# Reading a minibinder's interface with isochorismatase

The target is an isochorismatase from Streptomyces, or possibly one domain of it. Its site spans helices and loops, combining hydrophobic side chains with exposed backbone and positive charge.

Target sequence: MNDSTEQTRAAGGPPVTGDQLRATLAGLIGISPDEIEDDANLIHLGLQSLQVMRLATRWRRAGLEVSFGDLAADPTFAAWNDRITRELAKTSA

Starting minibinder, 89 residues: SNFDWKKFGEEIEGFEFDPENPFDYLMFFAFKFFEETGKKVTKKIIEKIFELIVEAIKKKISKKDAKNFKKNEKKYIKKAKKYVKKAQQ

In silico complex, binder last:
């Protein structure tokens, strides 16, 4: 961890991964990022279907191939982080 | 309490529907049912939601799009049940 206490961007900026994604999800749910374990069910933590739809829509508008169904199929930080990471790697080619 | 399927169907009809992603609406409204009721989303529930979406597509978009969505009924129901089961564990 270097000097970058990076400003976590909400869904309004480019797609994020890692700690920034965790902080974004925590903000949407209204909990601490530390309460989002990698395999915890985000729906059980309080993430709502409209919030998931809005994330999917924004990510698609940023060029990522991701859908509500993809996200809802495995609603965990680990699964979403992996998906977004892979999609970002595609667009950097 | 008894779930108001008529009101839920009206919510589906009023939602801005994107025909490019009709399966997403099945998943979305399955999860919305869970949010509103706290009840397990069974295959029977998914089938009911599917029927409501078919009617919404027919009414709001076209009979052709509704027919195309309905062609995938078995596939979409099976997929949705698998995904919802995993998400509700």
């Amino acid at each position: 961890m270097n000097d970058s206490t990076e400003q976590t961007r909400a869904a309004g900026g480019p797609p994020v991964t890692g700690d920034q994604l965790r902080a974004t999800l925590a903000g949407l749910i209204g909990i601490s990022p530390d309460e989002i374990e990698d395999d915890a069910n985000l729906i059980h933590l309080g993430l709502q279907s409209l919030q998931v739809m809005r994330l999917a829509t924004r990510w698609r508008r940023a060029g990522l191939e991701v859908s509500f169904g993809d996200l809802a199929a495995d609603p965990t930080f680990a699964a979403w982080n992996d998906r977004i990471t892979r999609e970002l790697a595609k667009t950097s080619a | 309490s008894n779930f108001d399927w008529k009101k839920f169907g009206e919510e589906i009809e009023g939602f801005e529907f994107d025909p490019e992603n009709p399966f997403d609406y099945l998943m979305f409204f399955a999860f919305k049912f869970f949010e509103e009721t706290g009840k397990k989303v069974t295959k029977k529930i998914i089938e009911k939601i599917f029927e409501l979406i078919v009617e919404a597509i027919k009414k709001k978009i076209s009979k052709k799009d509704a027919k195309n969505f309905k062609k995938n009924e078995k596939k979409y129901i099976k997929k949705a049940k698998k995904y919802v089961k995993k998400a509700q564990q």

All structures and outcomes here are computed predictions, and none comes from an experiment.

At the start, the binder's second helix lays Met27, Phe28 and Phe31 across a hydrophobic patch that includes target Leu50, Met53 and Phe68. On either side, binder Asp24 hydrogen-bonds to the backbone of target Phe68 and Gly69, and binder Glu35 to target Ser49. Each mutant is made from the best design so far, called the template. Edits always refer to the binder.

## Mutant 1

Q: Before I order p.Asn21Tyr with p.Phe28Leu, do they hurt binding?

A: No, they are predicted to help, and both enter the template. In a binder loop, Tyr21 rests against target Arg60, which asparagine only grazed. Binder Leu28 keeps target Ser49, Leu50 and Met53 but gives up Phe68, while binder Phe15 gains contact with target Leu50. Either edit could be responsible.

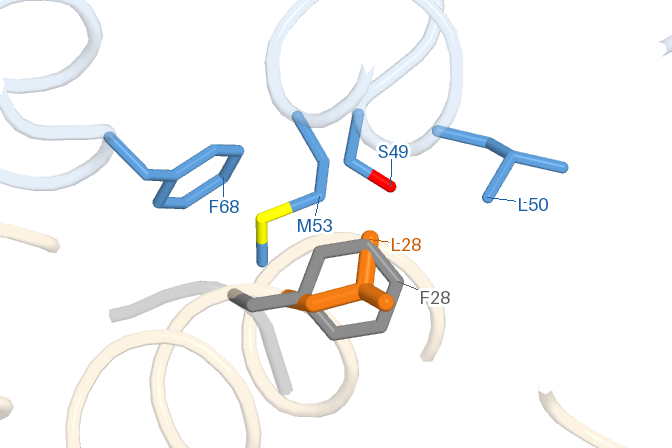
p.Phe28Leu, with the old side chain gray, the new one orange, and target Ser49, Leu50, Met53 and Phe68 blue. The close-ups each come from a single predicted structure, whose polar contacts are dashed; a bond that most other predictions lack is treated as absent in the text.

## Mutant 2

Q: What is the net effect of p.Phe31Lys and p.Lys86His?

A: A large predicted loss in binding, so the template stays. Binder Phe31 ordinarily meets target Ile43, Phe68 and Ala72, and binder Lys86 meets target Ala73. The mutant cannot be placed reliably, perhaps because Lys31 brings charge to a hydrophobic surface.

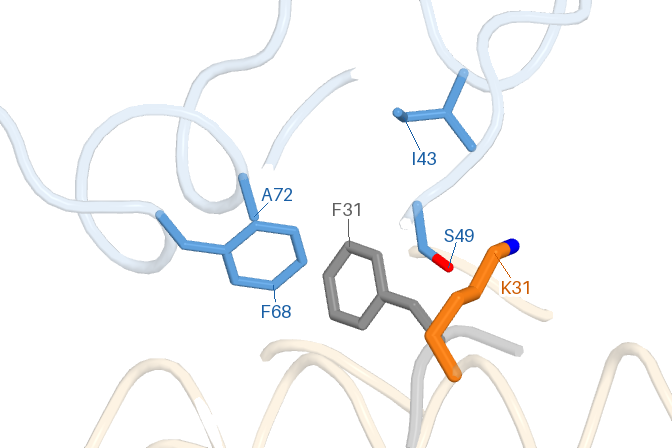
p.Phe31Lys beside target Ile43, Ser49, Phe68 and Ala72.

## Mutant 3

Q: Given p.Ile53Val and p.Ala56Val, would the binder hold on more firmly?

A: No, its predicted hold is about the same, and neither edit is kept. Both lie in the third helix, without lasting target contact before or after. A backbone hydrogen bond from binder Ala87 to target Asn41 disappears at little apparent cost.

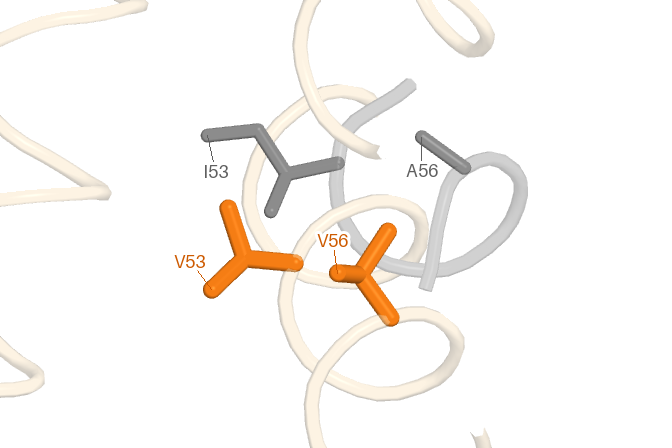
p.Ile53Val and p.Ala56Val, with no target residue near enough to draw.

## Mutant 4

Q: Do p.Phe15Val, p.Leu28Asn, p.Lys32Asn and p.Lys86Arg undermine the template?

A: Yes, predicted binding falls sharply, and the edits are dropped. No dependable pose remains. Polar asparagine plausibly suits target Leu50 and Met53 less well than binder Leu28 does, though the other edits also alter residues touching target Leu50, Ser49 and Ala73.

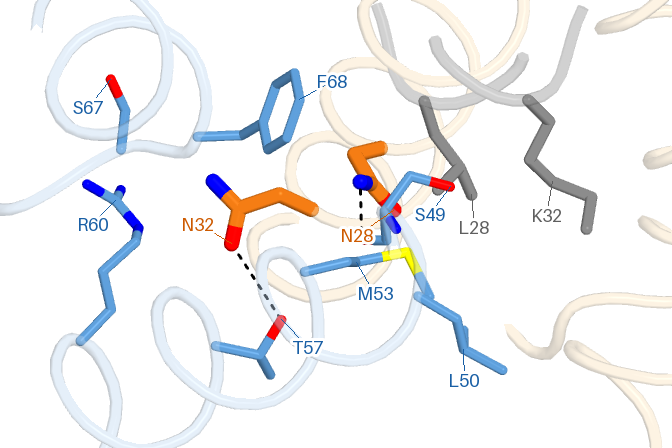
p.Leu28Asn and p.Lys32Asn near target Ser49, Leu50, Met53 and Phe68.

## Mutant 5

Q: How would you summarise the consequence of p.Glu35Asn and p.Tyr83His?

A: Reduced predicted binding, so the template stands. Binder Glu35 hydrogen-bonds to the backbone and side chain of target Ser49, while Asn35, probably too short, merely brushes it. Binder His83 loses tyrosine's packing against target Gly69 and Ala73. Binder Phe31 and Lys86 also shed contacts.

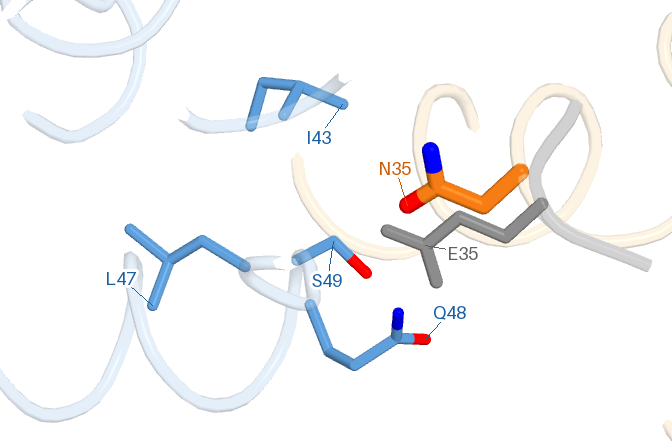
p.Glu35Asn beside target Ile43, Leu47, Gln48 and Ser49.

## Mutant 6

Q: Before I order p.Asp24Tyr, p.Met27Tyr, p.Phe31Trp and p.Lys86Trp, do they hurt binding?

A: Yes, predicted binding suffers greatly, and none is kept. The complex becomes uncertain. Binder positions 24, 27 and 31 all touch target Phe68 in the template, so larger rings may crowd it. Tyrosine also cannot reproduce binder Asp24's salt bridge to target Arg60.

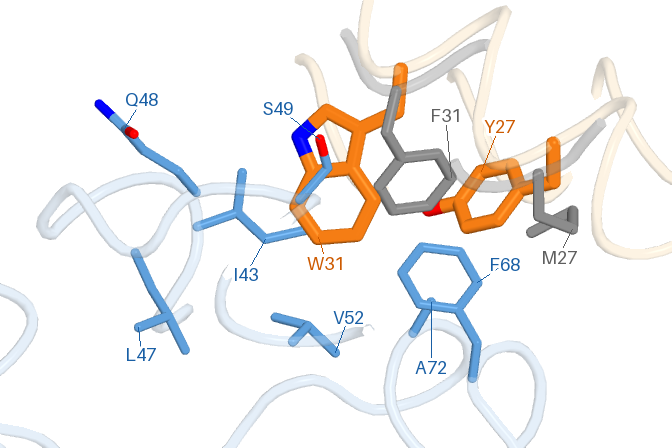
p.Phe31Trp and p.Met27Tyr near target Ile43, Ser49, Phe68 and Ala72.

## Mutant 7

Q: What is the net effect of p.Asp24Met and p.Glu35Thr?

A: A large predicted loss, leaving the template unchanged. The edits remove the carboxylates that hydrogen-bond to target Phe68 and Ser49, and no convincing pose emerges. These acids may fix the helix across the hydrophobic patch.

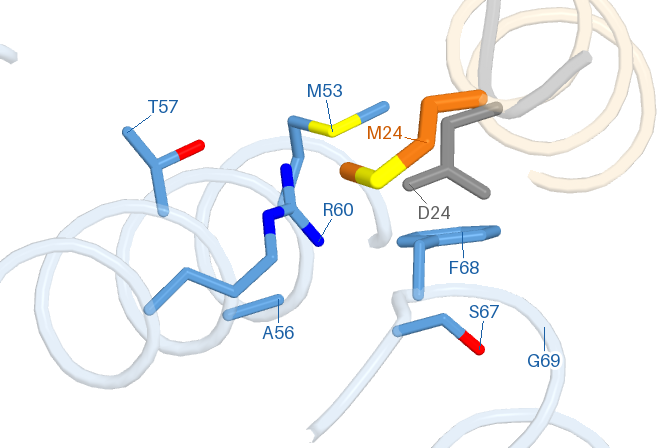
p.Asp24Met laid onto the template's pose, near target Met53, Arg60, Phe68 and Gly69.

## Mutant 8

Q: With p.Glu35Tyr and p.Tyr83His, would the binder grip more firmly?

A: No, the predicted grip is far weaker, and both are discarded. The binder finds no reliable placement. Mutant 5 shares His83 and suffers less, so tyrosine appears worse than asparagine at binder position 35, possibly because its ring fits poorly beside target Ser49.

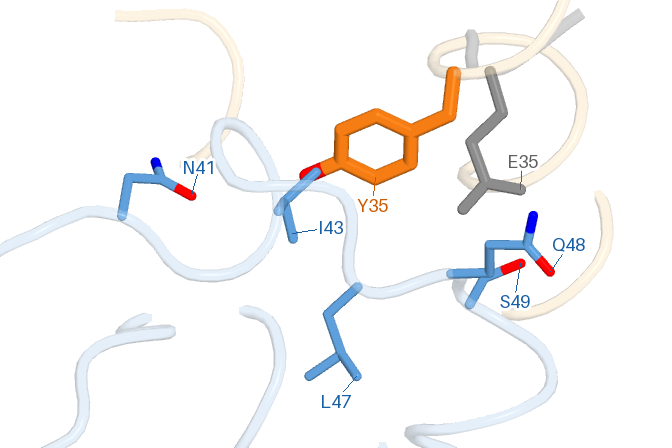
p.Glu35Tyr laid onto the template's pose, near target Ile43, Gln48 and Ser49.

## Mutant 9

Q: Do p.Asp24Glu, p.Glu35Arg, p.Lys39Val and p.Tyr83Lys undermine what the template does well?

A: Yes, severely in the prediction, so none carries forward. The pose is unresolved. Binder Arg35 reverses the charge facing target Ser49, Glu24 lengthens a hydrogen-bonding side chain, and Lys83 removes a ring from beside target Gly69 and Ala73. Binder Lys39 has no regular contact to lose.

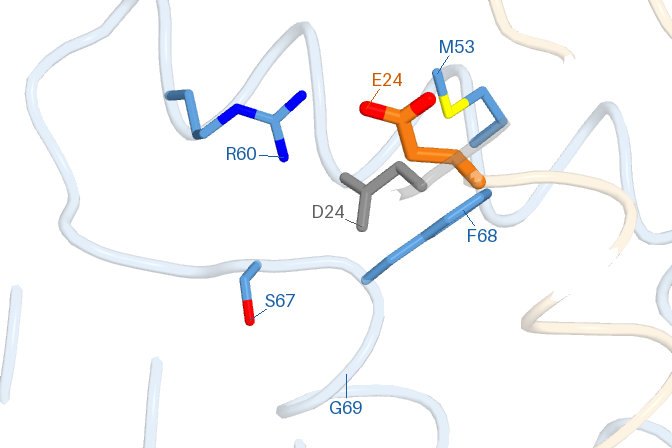
p.Asp24Glu beside target Met53, Arg60, Ser67, Phe68 and Gly69.

## Mutant 10

Q: In brief, what follows from p.Phe15Trp, p.Leu28Lys, p.Phe31Leu and p.Tyr83Arg?

A: Greatly reduced predicted binding, and the template stays. Every edit replaces a packing residue, and no trustworthy complex results. Charged binder Lys28 facing target Leu50 and Met53 is a reasonable suspect, though its effect is not isolated.

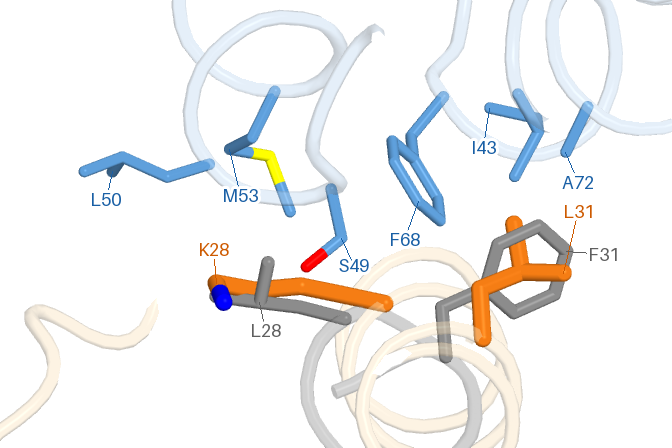
p.Leu28Lys and p.Phe31Leu near target Ile43, Leu50, Met53 and Phe68.

## Mutant 11

Q: Before p.Tyr21Arg and p.Ala87Thr go on my order sheet, do they hurt binding?

A: Yes, predicted binding suffers, and both are dropped. Binder Arg21 still lies against target Arg60, but the like charges probably repel. Binder Thr87 trades a backbone hydrogen bond with target Asn41 for one with His44. It also touches target Ile43, which binder Phe31 releases.

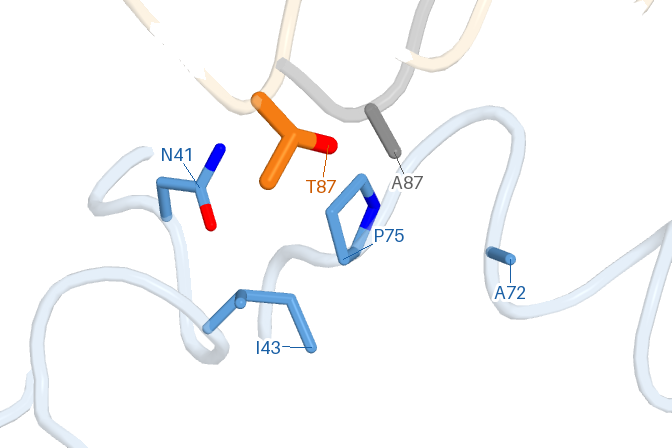
p.Ala87Thr beside target Asn41, Ile43, Ala72 and Pro75.

## Mutant 12

Q: What is the net effect of p.Phe15Val, p.Met27Ala, p.Phe31Ser and p.Glu36Leu?

A: A predicted gain in binding, making this the template. Binder Ala27 still meets target Phe68, but binder Val15 and Ser31 only skim surfaces the phenylalanines covered. Position 36 stays off the interface. Meanwhile, binder Asp18 gains a salt bridge to target Arg60, and binder Tyr83 reaches target Ala72. Together, the smaller side chains may let the binder settle more favorably.

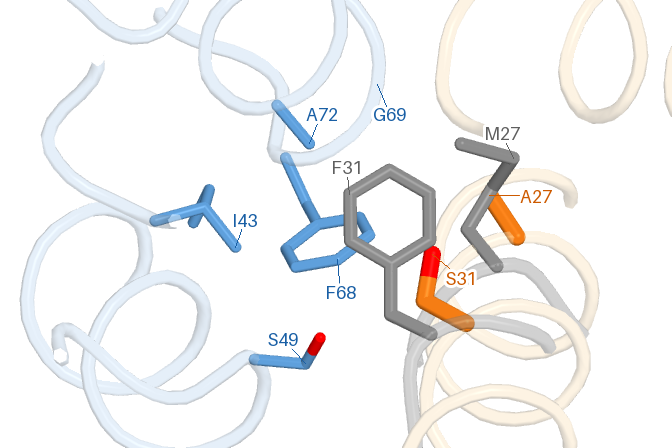
p.Phe31Ser and p.Met27Ala near target Ile43, Ser49, Phe68 and Ala72.

## Mutant 13

Q: Given p.Val15Tyr and p.Leu28Met, would the binder hold on more firmly?

A: No, its modelled hold is much weaker, and neither is kept. Binder Tyr15 gains packing against target Leu50 and Met53, but binder Met28 loses leucine's contact with Leu50. Binder Asp24 also loses its hydrogen bond to target Gly69, suggesting a disturbed fit.

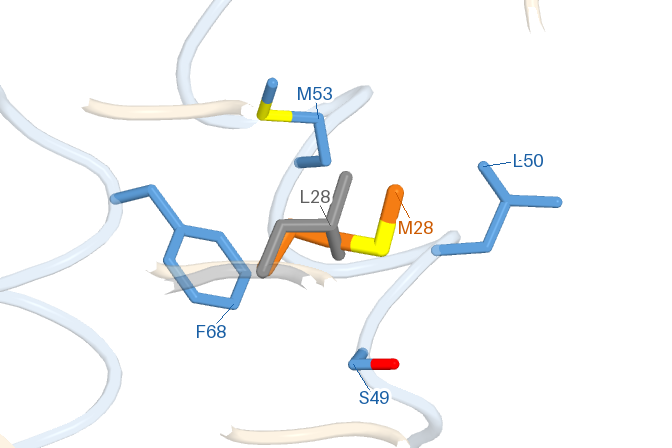
p.Leu28Met among target Ser49, Leu50, Met53 and Phe68.

## Mutant 14

Q: Do p.Tyr21Asn, p.Ala27Met, p.Ser31Phe and p.Lys48Glu undermine the template?

A: Yes, predicted binding drops steeply, so all are discarded. Binder Tyr21 by now covers target Arg60, Val66 and Ser67, whereas asparagine keeps only Arg60, adding a hydrogen bond. Binder Met27 and Phe31 restore bulk against target Phe68, and Phe31 replaces binder Tyr83 on target Ala72, which may undo the earlier settling. Binder position 48 makes no lasting contact.

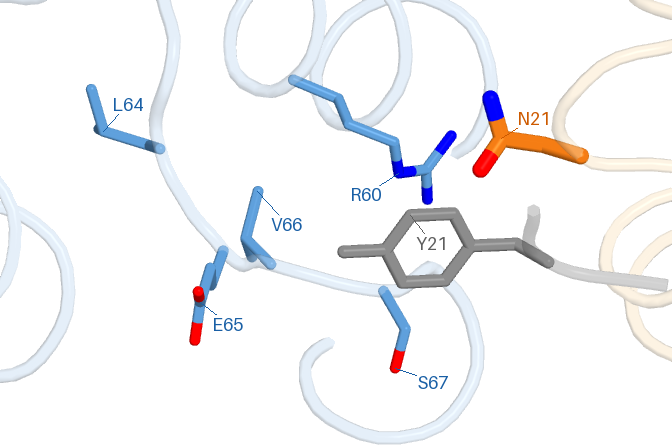
p.Tyr21Asn beside target Arg60, Val66 and Ser67.

## Mutant 15

Q: How would you summarise p.Tyr21Asn with p.Asp24Glu?

A: Greatly reduced predicted binding, and the template stands. Binder Asp24 pairs with target Arg60 while hydrogen-bonding to the backbone of Phe68 and Gly69. Glutamate keeps the charge, yet the mutant has no settled pose. Its extra length may spoil that geometry, although losing binder Tyr21 could also contribute.

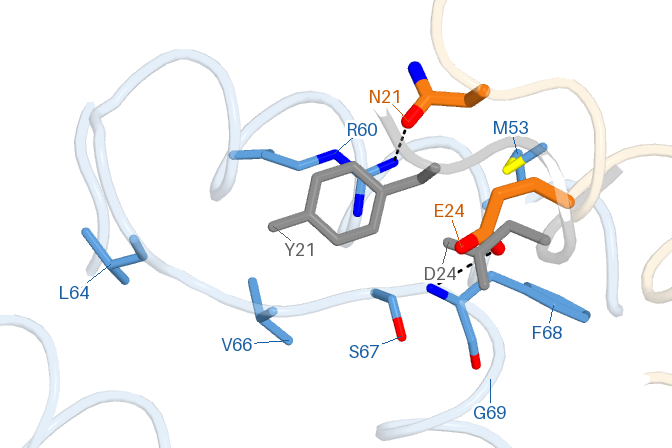
p.Asp24Glu and p.Tyr21Asn near target Arg60, Val66, Ser67, Phe68 and Gly69.

## Mutant 16

Q: Before I order p.Val15Ile and p.Lys32Ser, do they hurt binding?

A: Yes, predicted binding suffers badly, and neither carries forward. Binder Ile15 makes fuller contact with target Leu50 than valine does, while binder position 32 grazes target Ser49 either way. These contacts do not explain the loss.

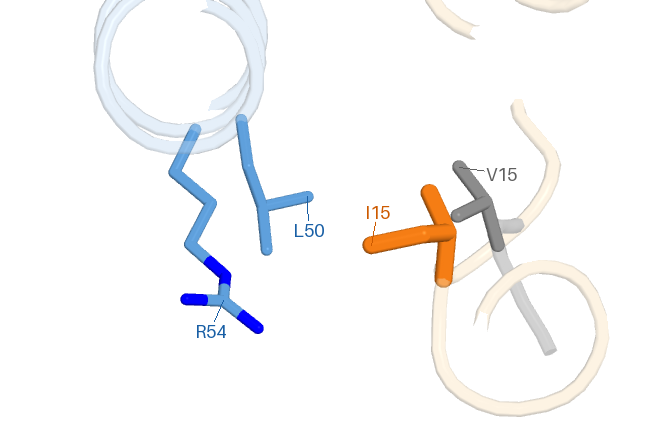
p.Val15Ile beside target Leu50 and Arg54.

## Mutant 17

Q: What is the net effect of p.Phe34Lys and p.Gln88Leu?

A: A predicted gain in binding, and both join the template. Neither binder position 34, in the second helix, nor 88, in the tail, steadily touches the target before or after. The contacts leave this gain unexplained.

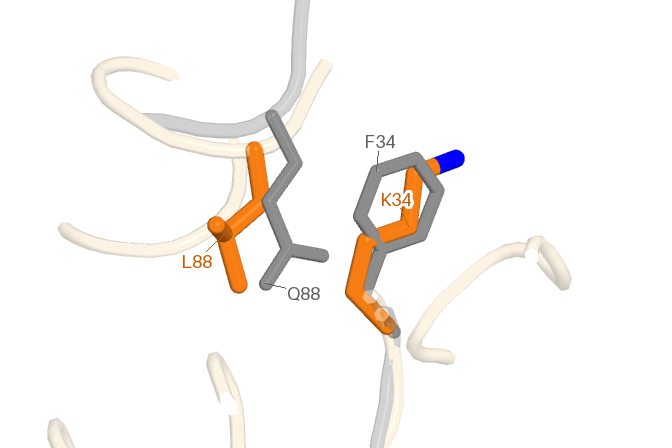
p.Phe34Lys and p.Gln88Leu, with no target residue close enough to show.

## Mutant 18

Q: With p.Glu10Lys and p.Ile61Val, would the binder grip more firmly?

A: No, the predicted grip is about as firm as before, and the template stays. The charge reversal in the first helix and the trimming in the third both fall outside the interface.

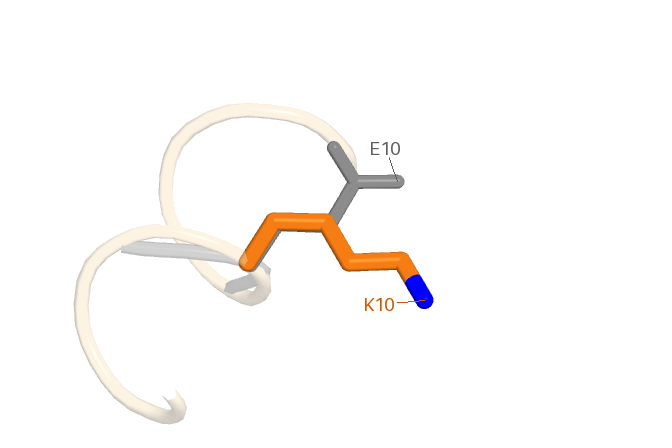
p.Glu10Lys, with no target residue near enough to draw.

## What this target wants from a binder

The best design is mutant 17, which also inherits the edits of mutants 1 and 12. Its predicted binding is far better than the starting design's, and its interface is modelled with confidence.

Final sequence: SNFDWKKFGEEIEGVEFDPEYPFDYLALFASKFKELTGKKVTKKIIEKIFELIVEAIKKKISKKDAKNFKKNEKKYIKKAKKYVKKALQ

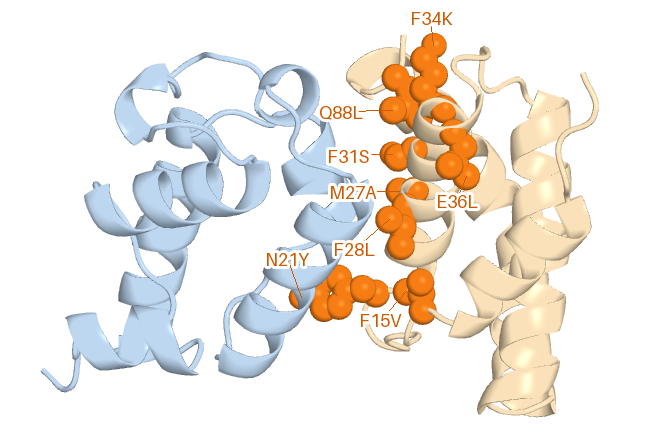
The final complex, with the target pale blue, the binder pale orange and side chains that differ from the start as orange spheres.

The predictions favor a helix held by acidic side chains: binder Asp24 at target Arg60 and the Phe68–Gly69 backbone, and binder Glu35 at target Ser49. Between them, they favor leucine at binder position 28 against target Leu50, Met53 and Phe68, with small residues at binder positions 27 and 31. In the preceding loop, binder Tyr21 covers target Arg60, Val66 and Ser67, while binder Glu16 and Asp18 form salt bridges with target Arg61 and Arg60, respectively. Binder Tyr83 and Lys86 add packing against target Ala72 and Ala73.

Because the edits come in groups, single-position lessons remain inferences. The predictions argue against replacing binder Asp24 or Glu35, putting positive charge beside target Arg60, making binder position 28 polar, enlarging binder Val15, or crowding target Phe68 with large rings.